Nanobody substitutions against a DUF86 domain-containing protein

The target was a DUF86 domain-containing protein from Methylocystaceae, possibly a single domain of it.

Target sequence: MRRKTPLAPVGHMLESAVLALSYVEGMSKDDFVADRRTRQAVVMNLLIIGEMAGRLARDHNEFCAKYPDAPWLKMTSMRNRIAHGYFELDLDIVWDTVNYSLPELIAFLEPIHKELLRQDSRC

Starting nanobody, numbered sequentially along its chain: QVQLVESGGGLVQAGDSLRLACAASGITFSRYIMGWFRQAPGKEREYIARIFPSLGITYYADSVKGRYTISRDNAKNTAYLQMNSLKPEDTANYYCAASLPFFDYPDETDFDYWGQGTQVTVSS

Here is the predicted structure of the unmutated complex.
Amino acid sequence: MRRKTPLAPVGHMLESAVLALSYVEGMSKDDFVADRRTRQAVVMNLLIIGEMAGRLARDHNEFCAKYPDAPWLKMTSMRNRIAHGYFELDLDIVWDTVNYSLPELIAFLEPIHKELLRQDSRC
Amino acid sequence: QVQLVESGGGLVQAGDSLRLACAASGITFSRYIMGWFRQAPGKEREYIARIFPSLGITYYADSVKGRYTISRDNAKNTAYLQMNSLKPEDTANYYCAASLPFFDYPDETDFDYWGQGTQVTVSS
């Protein structure tokens, strides 16, 4: 019997956050602005994070309600800004999100993901 | 149960200074961006300033740059707006706002929590 849980979207968010942070490792902001490939890879992972946050809000509202100090609405808004305004995207905001917000998101999601994995393996 | 309570508004004369405070409860204050907005009668709510939690990085709207200073005291769960060289055009209801940092734009849709406002009136 399959349980519907937030495991998959949380796992995708965590993976994408780790990847985006890793892509800018050792870069300055000027390096990032000059590197189109890295910018595109980072932005794609931010888009995935926002899409998965949207799925959690739709399909697992009770889960999101347990964590009111997580930026659920801002993550969904980010997805919409990327999807509908990619060429107008503020690279300073992208850079700040990766360097200042993703480490906190990873720290927040890691213990939750581990607990969800433990719950899933008991089935 | 999140509460943001502004104080320090009042009537002043052009050229005066005024300090607004925003006391927060019901949030982990040290994790939040604090921001100030204002709304003059018949106008849209206007972004003024914001201060980030970790590094204390500050941003200002062009209309107040050089005249206003935002600050925070995490021990008191309070944000401040120091307003210098006030002009009649600064007359407005001033609102404190708070949000968690993530993909942060300087507009009102980016803020989750709002105070009731404090009136600042600058006479000529």

All structures and binding effects described here were computed, not measured.

The first variant was F52R+L100I+Y105L. Phe52 in CDR2 had no steady contact. In CDR3, Leu100 lay against target Asp69, Ala70 and Pro71, and Tyr105 against target Arg81 and Ile93. In the model, the combination appeared to compromise binding, and the starting design remained the current lead. Arg52 hydrogen-bonded to target Ser101, but Ile100 gave up Ala70 and Leu105 gave up Ile93. Binder Tyr59 also lost its hydrogen bond to target Asp96, and these losses may have outweighed the gains.

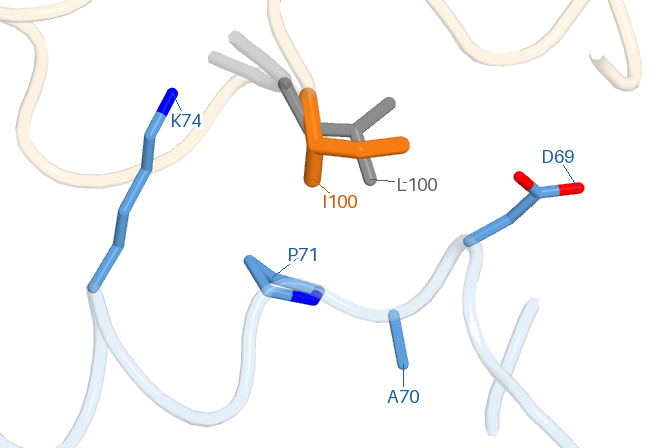
L100I beside target Asp69, Ala70, Pro71 and Lys74, with the old side chain gray, the new one orange and target residues blue. Dashes in these pictures mark polar contacts in a single prediction; a bond that most other predictions lack is treated as absent in the text.

P101L+F102Y+Y113H changed CDR3. Pro101 grazed target Lys74 and Ser101, and Tyr113 had no steady contact. Phe102 sat among target Pro71, Lys74, Met75, Met78, Thr97, Ser101 and Leu102. The variant was predicted to bind far less avidly than the current lead. It had no reliable pose. A hydroxyl in that largely nonpolar pocket, or loss of the proline's constraint on the loop, could have been responsible.

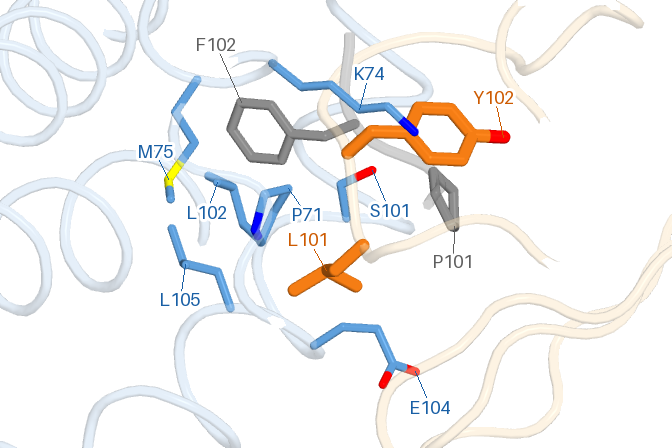
F102Y and P101L near target Pro71, Lys74, Met75, Ser101 and Leu102.

F52R+Y105L again replaced the unengaged Phe52 and the tyrosine resting on target Arg81 and Ile93. Predicted binding held, and the current lead stayed. The pose shifted, with Arg52 forming a salt bridge to target Asp96 and Leu105 only brushing Ile93. CDR1 gained contacts around target Tyr100 and Glu104, while binder Leu100 lost its hold on target Asp69 and Lys74. The gains and losses seem to have cancelled.

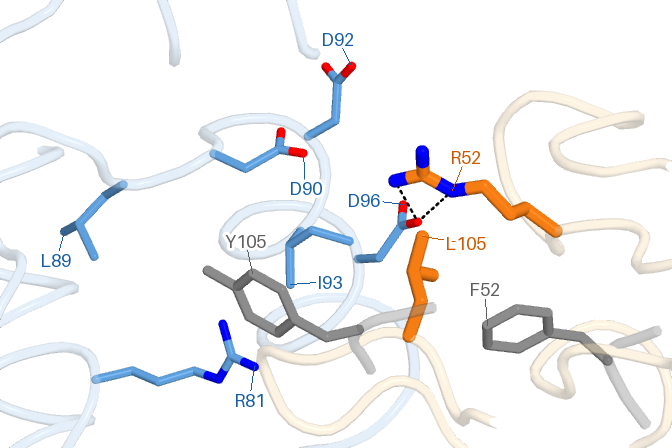
Y105L and F52R near target Arg81, Ile93 and Asp96.

I33M+S54A+D110G touched every CDR. Ile33 skimmed target Lys74, Ser54 skimmed target Glu104, and Asp110 formed a salt bridge with Lys74. The set appeared to boost computed binding and became the current lead. Met33 and Ala54 made no steady contact, but the Gly110 backbone and binder Ser99 both hydrogen-bonded to Lys74. Binder Asp107 lost its salt bridge to target Arg81. A more flexible CDR3 may have settled better around the lysine, though no substitution was isolated.

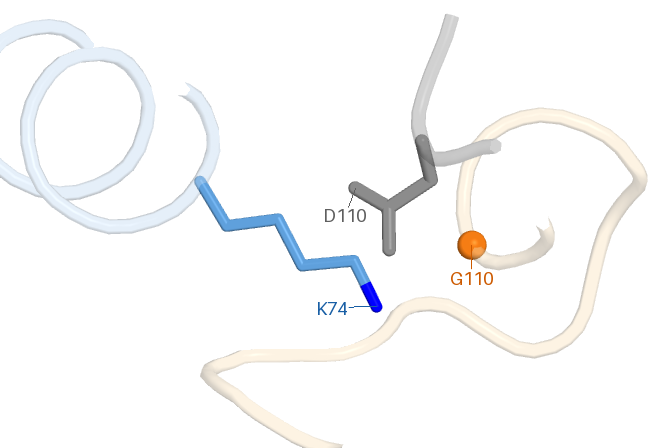
D110G beside target Lys74.

Y32R+S99R+P101R replaced Tyr32 of CDR1, now barely reaching target Asp69, along with Ser99, bonded to target Lys74, and Pro101, whose backbone bonded to target Ser101. Predicted binding worsened sharply, and the nanobody could not be placed with confidence. Long, positive side chains near Lys74 plausibly brought both crowding and repulsion.

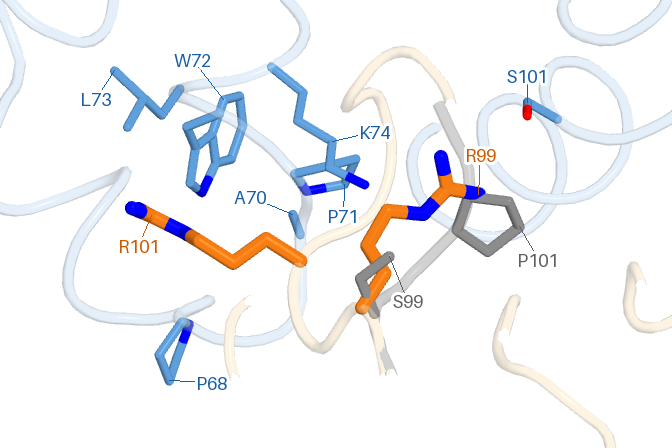
P101R and S99R laid onto the earlier design's pose, near target Pro71, Lys74 and Ser101.

I57V+F102W+G110D altered the CDR2 isoleucine lying on target Tyr100, the phenylalanine in the pocket and the glycine bonded to target Lys74. The modelled effect appeared neutral, so the current lead was kept. Val57 still met Tyr100 and Trp102 reached the same pocket residues, suggesting room for a larger hydrophobic ring. Asp110 did not recover its salt bridge. Binder Ser99 and Leu100 lost their bonds to Lys74, perhaps offset by new CDR2 contacts with target Glu104.

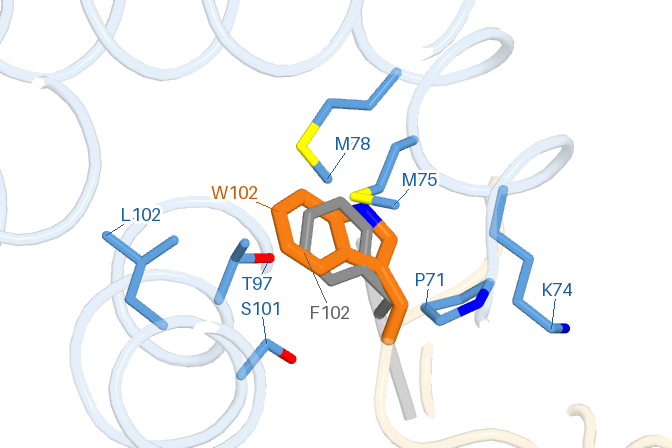
F102W among target Pro71, Lys74, Met75, Met78, Thr97, Ser101 and Leu102.

L55N+F102K replaced a CDR2 leucine in light contact with target Tyr100 and the pocket phenylalanine. The variant was expected to bind much less avidly than the current lead. No dependable pose emerged. Burying a positive charge among methionines and beside target Lys74 was the likelier cost, although Asn55 may have contributed.

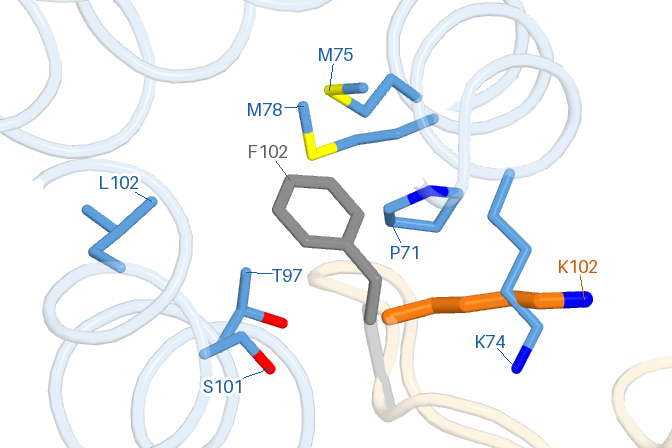
F102K laid onto the earlier design's pose, among target Pro71, Lys74, Met75, Met78 and Leu102.

F102S+G110W changed the same pocket residue and the glycine whose backbone held target Lys74. Computed binding fell steeply, with no trustworthy pose. Serine would have left the pocket mostly empty, and tryptophan may have been too bulky for the loop at 110.

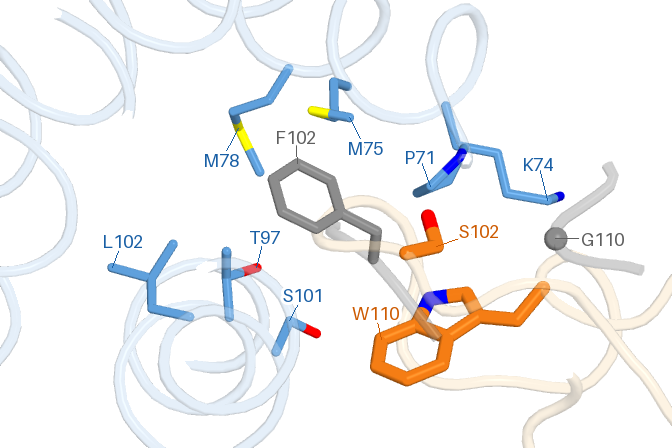
F102S and G110W, shown with target Pro71, Lys74, Met75, Met78 and Leu102.

In I57N+P101D+Y105L, the original Ile57 rested on target Tyr100 and Pro101 bonded through its backbone to target Ser101. Tyr105 hydrogen-bonded to target Arg81 and lay against it and Ile93. The combination appeared to compromise predicted binding severely, and its pose was uncertain. Leu105 had been tolerated alongside Arg52, so suspicion fell more on the polar replacements at 57 and 101.

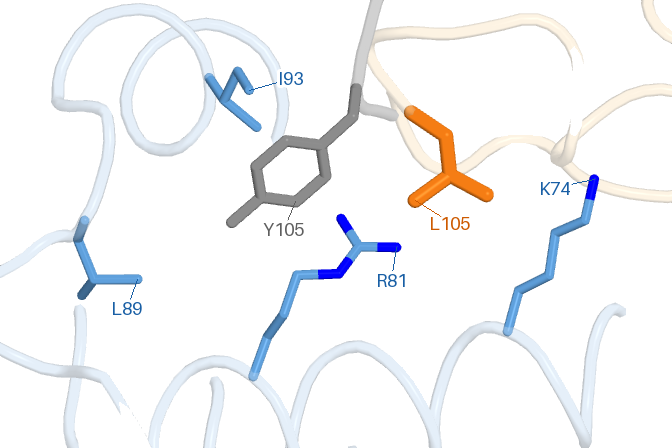
Y105L near target Lys74, Arg81, Leu89 and Ile93.

R31K+S99I+F102Y replaced Arg31 of CDR1, then in a salt bridge with target Glu104, the serine bonded to target Lys74 and the pocket phenylalanine. The model gave far weaker binding than for the current lead, again without a settled pose. Isoleucine could not supply the serine's hydrogen bond. Tyrosine at 102 had now featured in repeated setbacks, though never alone.

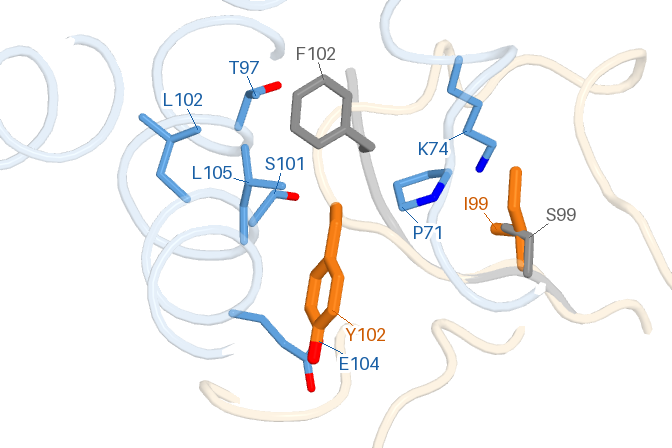
F102Y and S99I laid onto the earlier design's pose, near target Pro71, Lys74, Ser101 and Leu102.

T28N+L100I changed Thr28 of CDR1, which had no steady contact, and Leu100, which lay on target Asp69 and Ala70 with its backbone bonded to Lys74. Predicted binding improved, making this the current lead. Asn28 stayed out of contact, while Ile100 kept the backbone bond and leaned on target Pro71. The branched side chain may have fitted the proline better. However, L100I was all that separated the weaker first variant from the neutral F52R+Y105L, so any benefit probably depended on context.

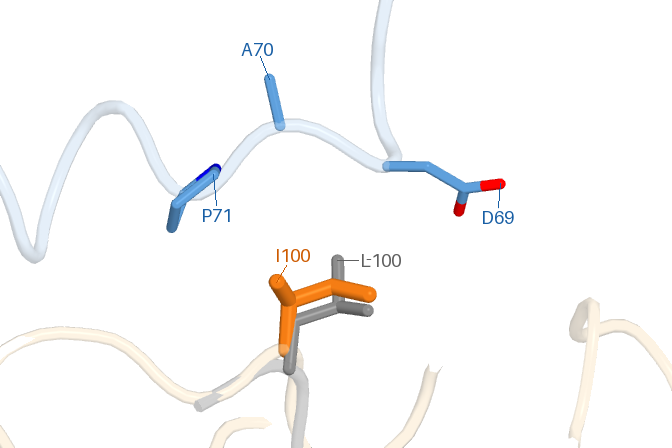
L100I beside target Asp69, Ala70 and Pro71.

N28D+F103V replaced the unengaged Asn28 and Phe103 of CDR3, which nestled against target Met78, Arg81, Ile93 and Thr97 and bonded to Thr97 through its backbone. The pair appeared to weaken modelled binding greatly, leaving no reliable pose. Valine was probably too short to fill this second hydrophobic site.

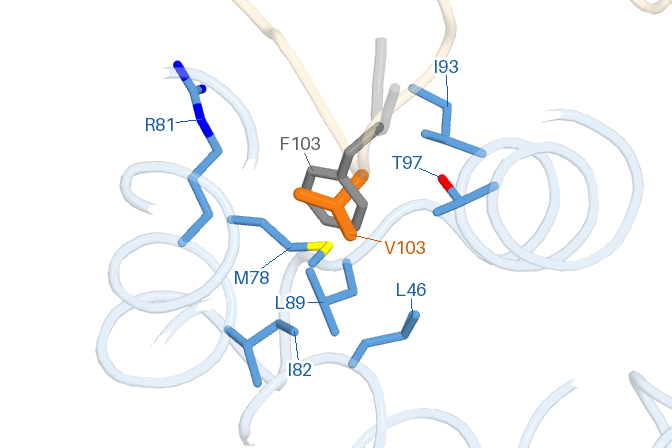
F103V near target Met78, Arg81, Ile93 and Thr97.

F52R+G110S changed Phe52, by now resting on target Tyr100, and Gly110, bonded to target Lys74. The variant was predicted to bind more avidly than the current lead and replaced it. Arg52 kept the contact with Tyr100 and added hydrogen bonds to its backbone and to target Ser101. Ser110 retained the backbone bond to Lys74. Binder Ile100 gained target Asp69, while binder Arg31 lost its salt bridge to Glu104. Arginine's ability to pack and donate hydrogen bonds at once likely helped here, though the earlier Arg52 variants, both carrying Leu105, had not gained.

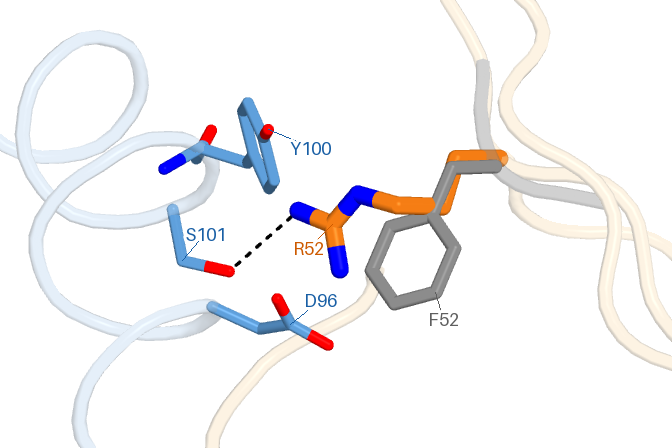
F52R near target Asp96, Tyr100 and Ser101.

I57L+S110R altered the isoleucine on target Tyr100 and the serine bonded to target Lys74. Predicted binding worsened greatly. Leu57 still met Tyr100, and Arg110 lay along Lys74 and hydrogen-bonded to target Ser77. The backbone bond to Lys74 disappeared, as did the bond from binder Tyr59 to target Asp96. Those losses and the adjacent positive charges may have outweighed new CDR3 contacts with target Arg81 and Asp90.

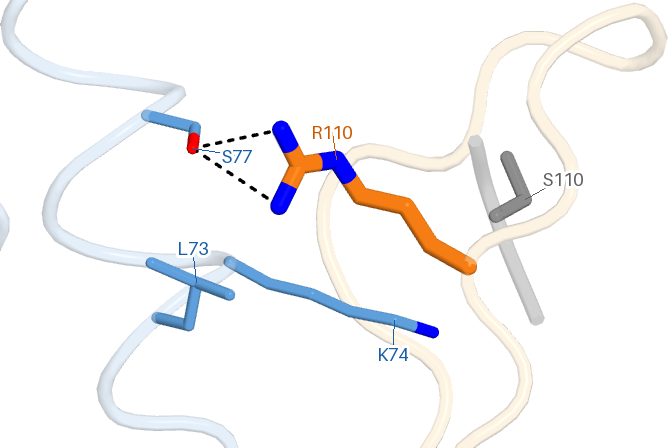
S110R beside target Leu73, Lys74 and Ser77.

P101Y+S110G replaced residues whose backbones bonded to target Ser101 and Lys74, respectively. In the computation, this appeared to compromise binding heavily. Gly110 kept its bond, but Tyr101 only grazed target Asp96, Tyr100 and Ser101. Binder Arg52 lost Ser101, Ile57 lost Tyr100, and Asp104 lost its salt bridge to Lys74. Since earlier leads carried Gly110, the proline replacement was the likelier cause, perhaps through an altered loop shape.

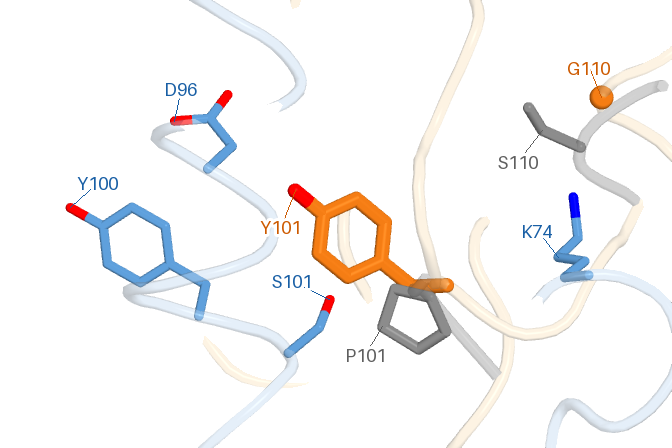
P101Y and S110G near target Lys74, Asp96, Tyr100 and Ser101.

S99R+F103Q+Y105W changed the serine bonded to target Lys74, the phenylalanine between target Met78 and Ile93, and the tyrosine on target Arg81. The variant was expected to bind far less avidly than the current lead and could not be confidently placed. Arginine near Lys74 and a polar amide in the hydrophobic site were both plausible causes, which left Trp105 hard to judge.

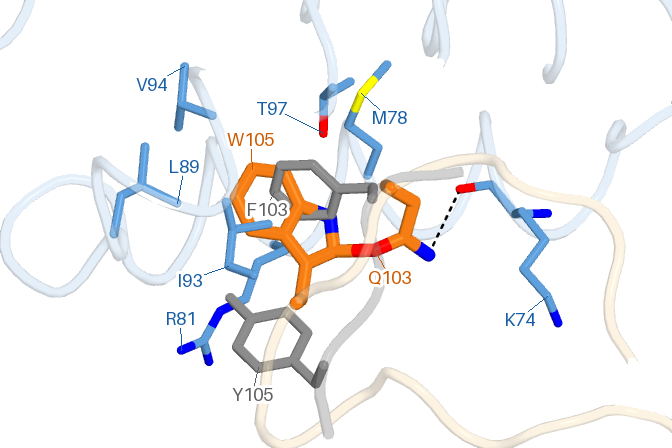
Y105W and F103Q near target Lys74, Met78, Arg81, Ile93 and Thr97.

L55A+S99R replaced Leu55, which lay against target Tyr100, and Ser99, bonded to target Lys74. Modelled binding dropped markedly. Neither new residue made a steady contact. Binder Ile100 and Asp104 both let go of Lys74, and Tyr59 lost target Asp96. Arg99 probably disturbed the polar cluster around the lysine, while alanine seemed too short to reach Tyr100.

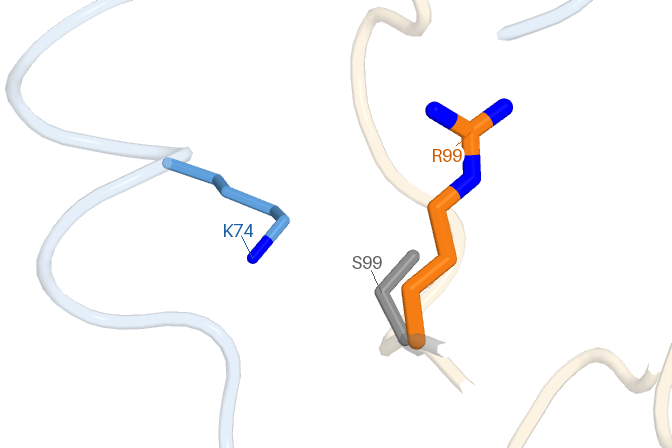
S99R beside target Lys74.

M33I+S99D+F103L changed Met33, in faint contact with target Lys74, along with Ser99, bonded to that lysine, and Phe103 in the second hydrophobic site. The set appeared to weaken predicted binding substantially. Ile33 had no steady contact, but Asp99 and binder Asp112 formed salt bridges with Lys74. Leu103 kept target Met78, Ile93 and the backbone bond to Thr97, and reached Val94, but lost its packing on Arg81 and Thr97. Binder Tyr32 and Ile100 lost target Asp69. The added charge pairing apparently could not repay these losses.

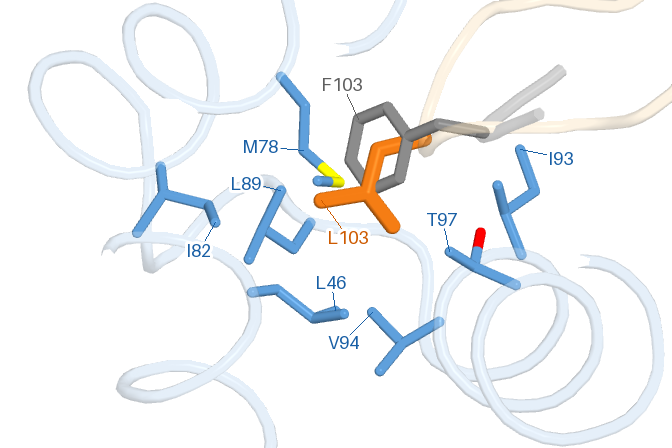
F103L among target Met78, Ile93, Val94 and Thr97.

The best design overall was the lead produced by F52R+G110S. It differed from the start by T28N+I33M+F52R+S54A+L100I+D110S, had a confidently modelled interface and was predicted to bind far better than the starting nanobody.

Final sequence: QVQLVESGGGLVQAGDSLRLACAASGINFSRYMMGWFRQAPGKEREYIARIRPALGITYYADSVKGRYTISRDNAKNTAYLQMNSLKPEDTANYYCAASIPFFDYPDETSFDYWGQGTQVTVSS

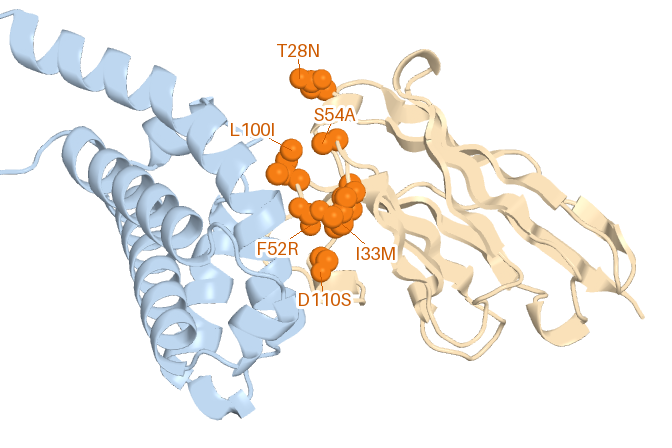
The whole final complex, with the target pale blue, the binder pale orange and side chains that differ from the start as orange spheres.

The predictions favored an interface built on CDR3, with large hydrophobic rings at binder 102 and 103. Phenylalanine suited the pocket lined by target Pro71, Met75, Met78 and Leu102, and tryptophan was tolerated there. Phenylalanine also suited the neighboring site at Met78, Arg81, Ile93 and Thr97. Pro101 belonged beside these rings, with Ile100 against target Asp69 and Pro71 and Tyr105 against Arg81 and Ile93.

Around target Lys74, the models favored Ser99, a small residue at binder 110, a backbone bond from Ile100 and a salt bridge from Asp104. In CDR2 they favored aliphatic side chains at 55 and 57 against target Tyr100, Arg52 bonding to Tyr100 and Ser101, and Tyr59 bonding to Asp96. In CDR1, Arg31 and Tyr32 held target Asp69.

The predictions argued against smaller, charged or polar residues at binder 102 and 103, tyrosine at 102 included, and against replacing Pro101 or Ser99 or putting bulk at 110. Extra salt bridges did not reliably help. Because every variant combined substitutions, these preferences remained inferences about the individual positions.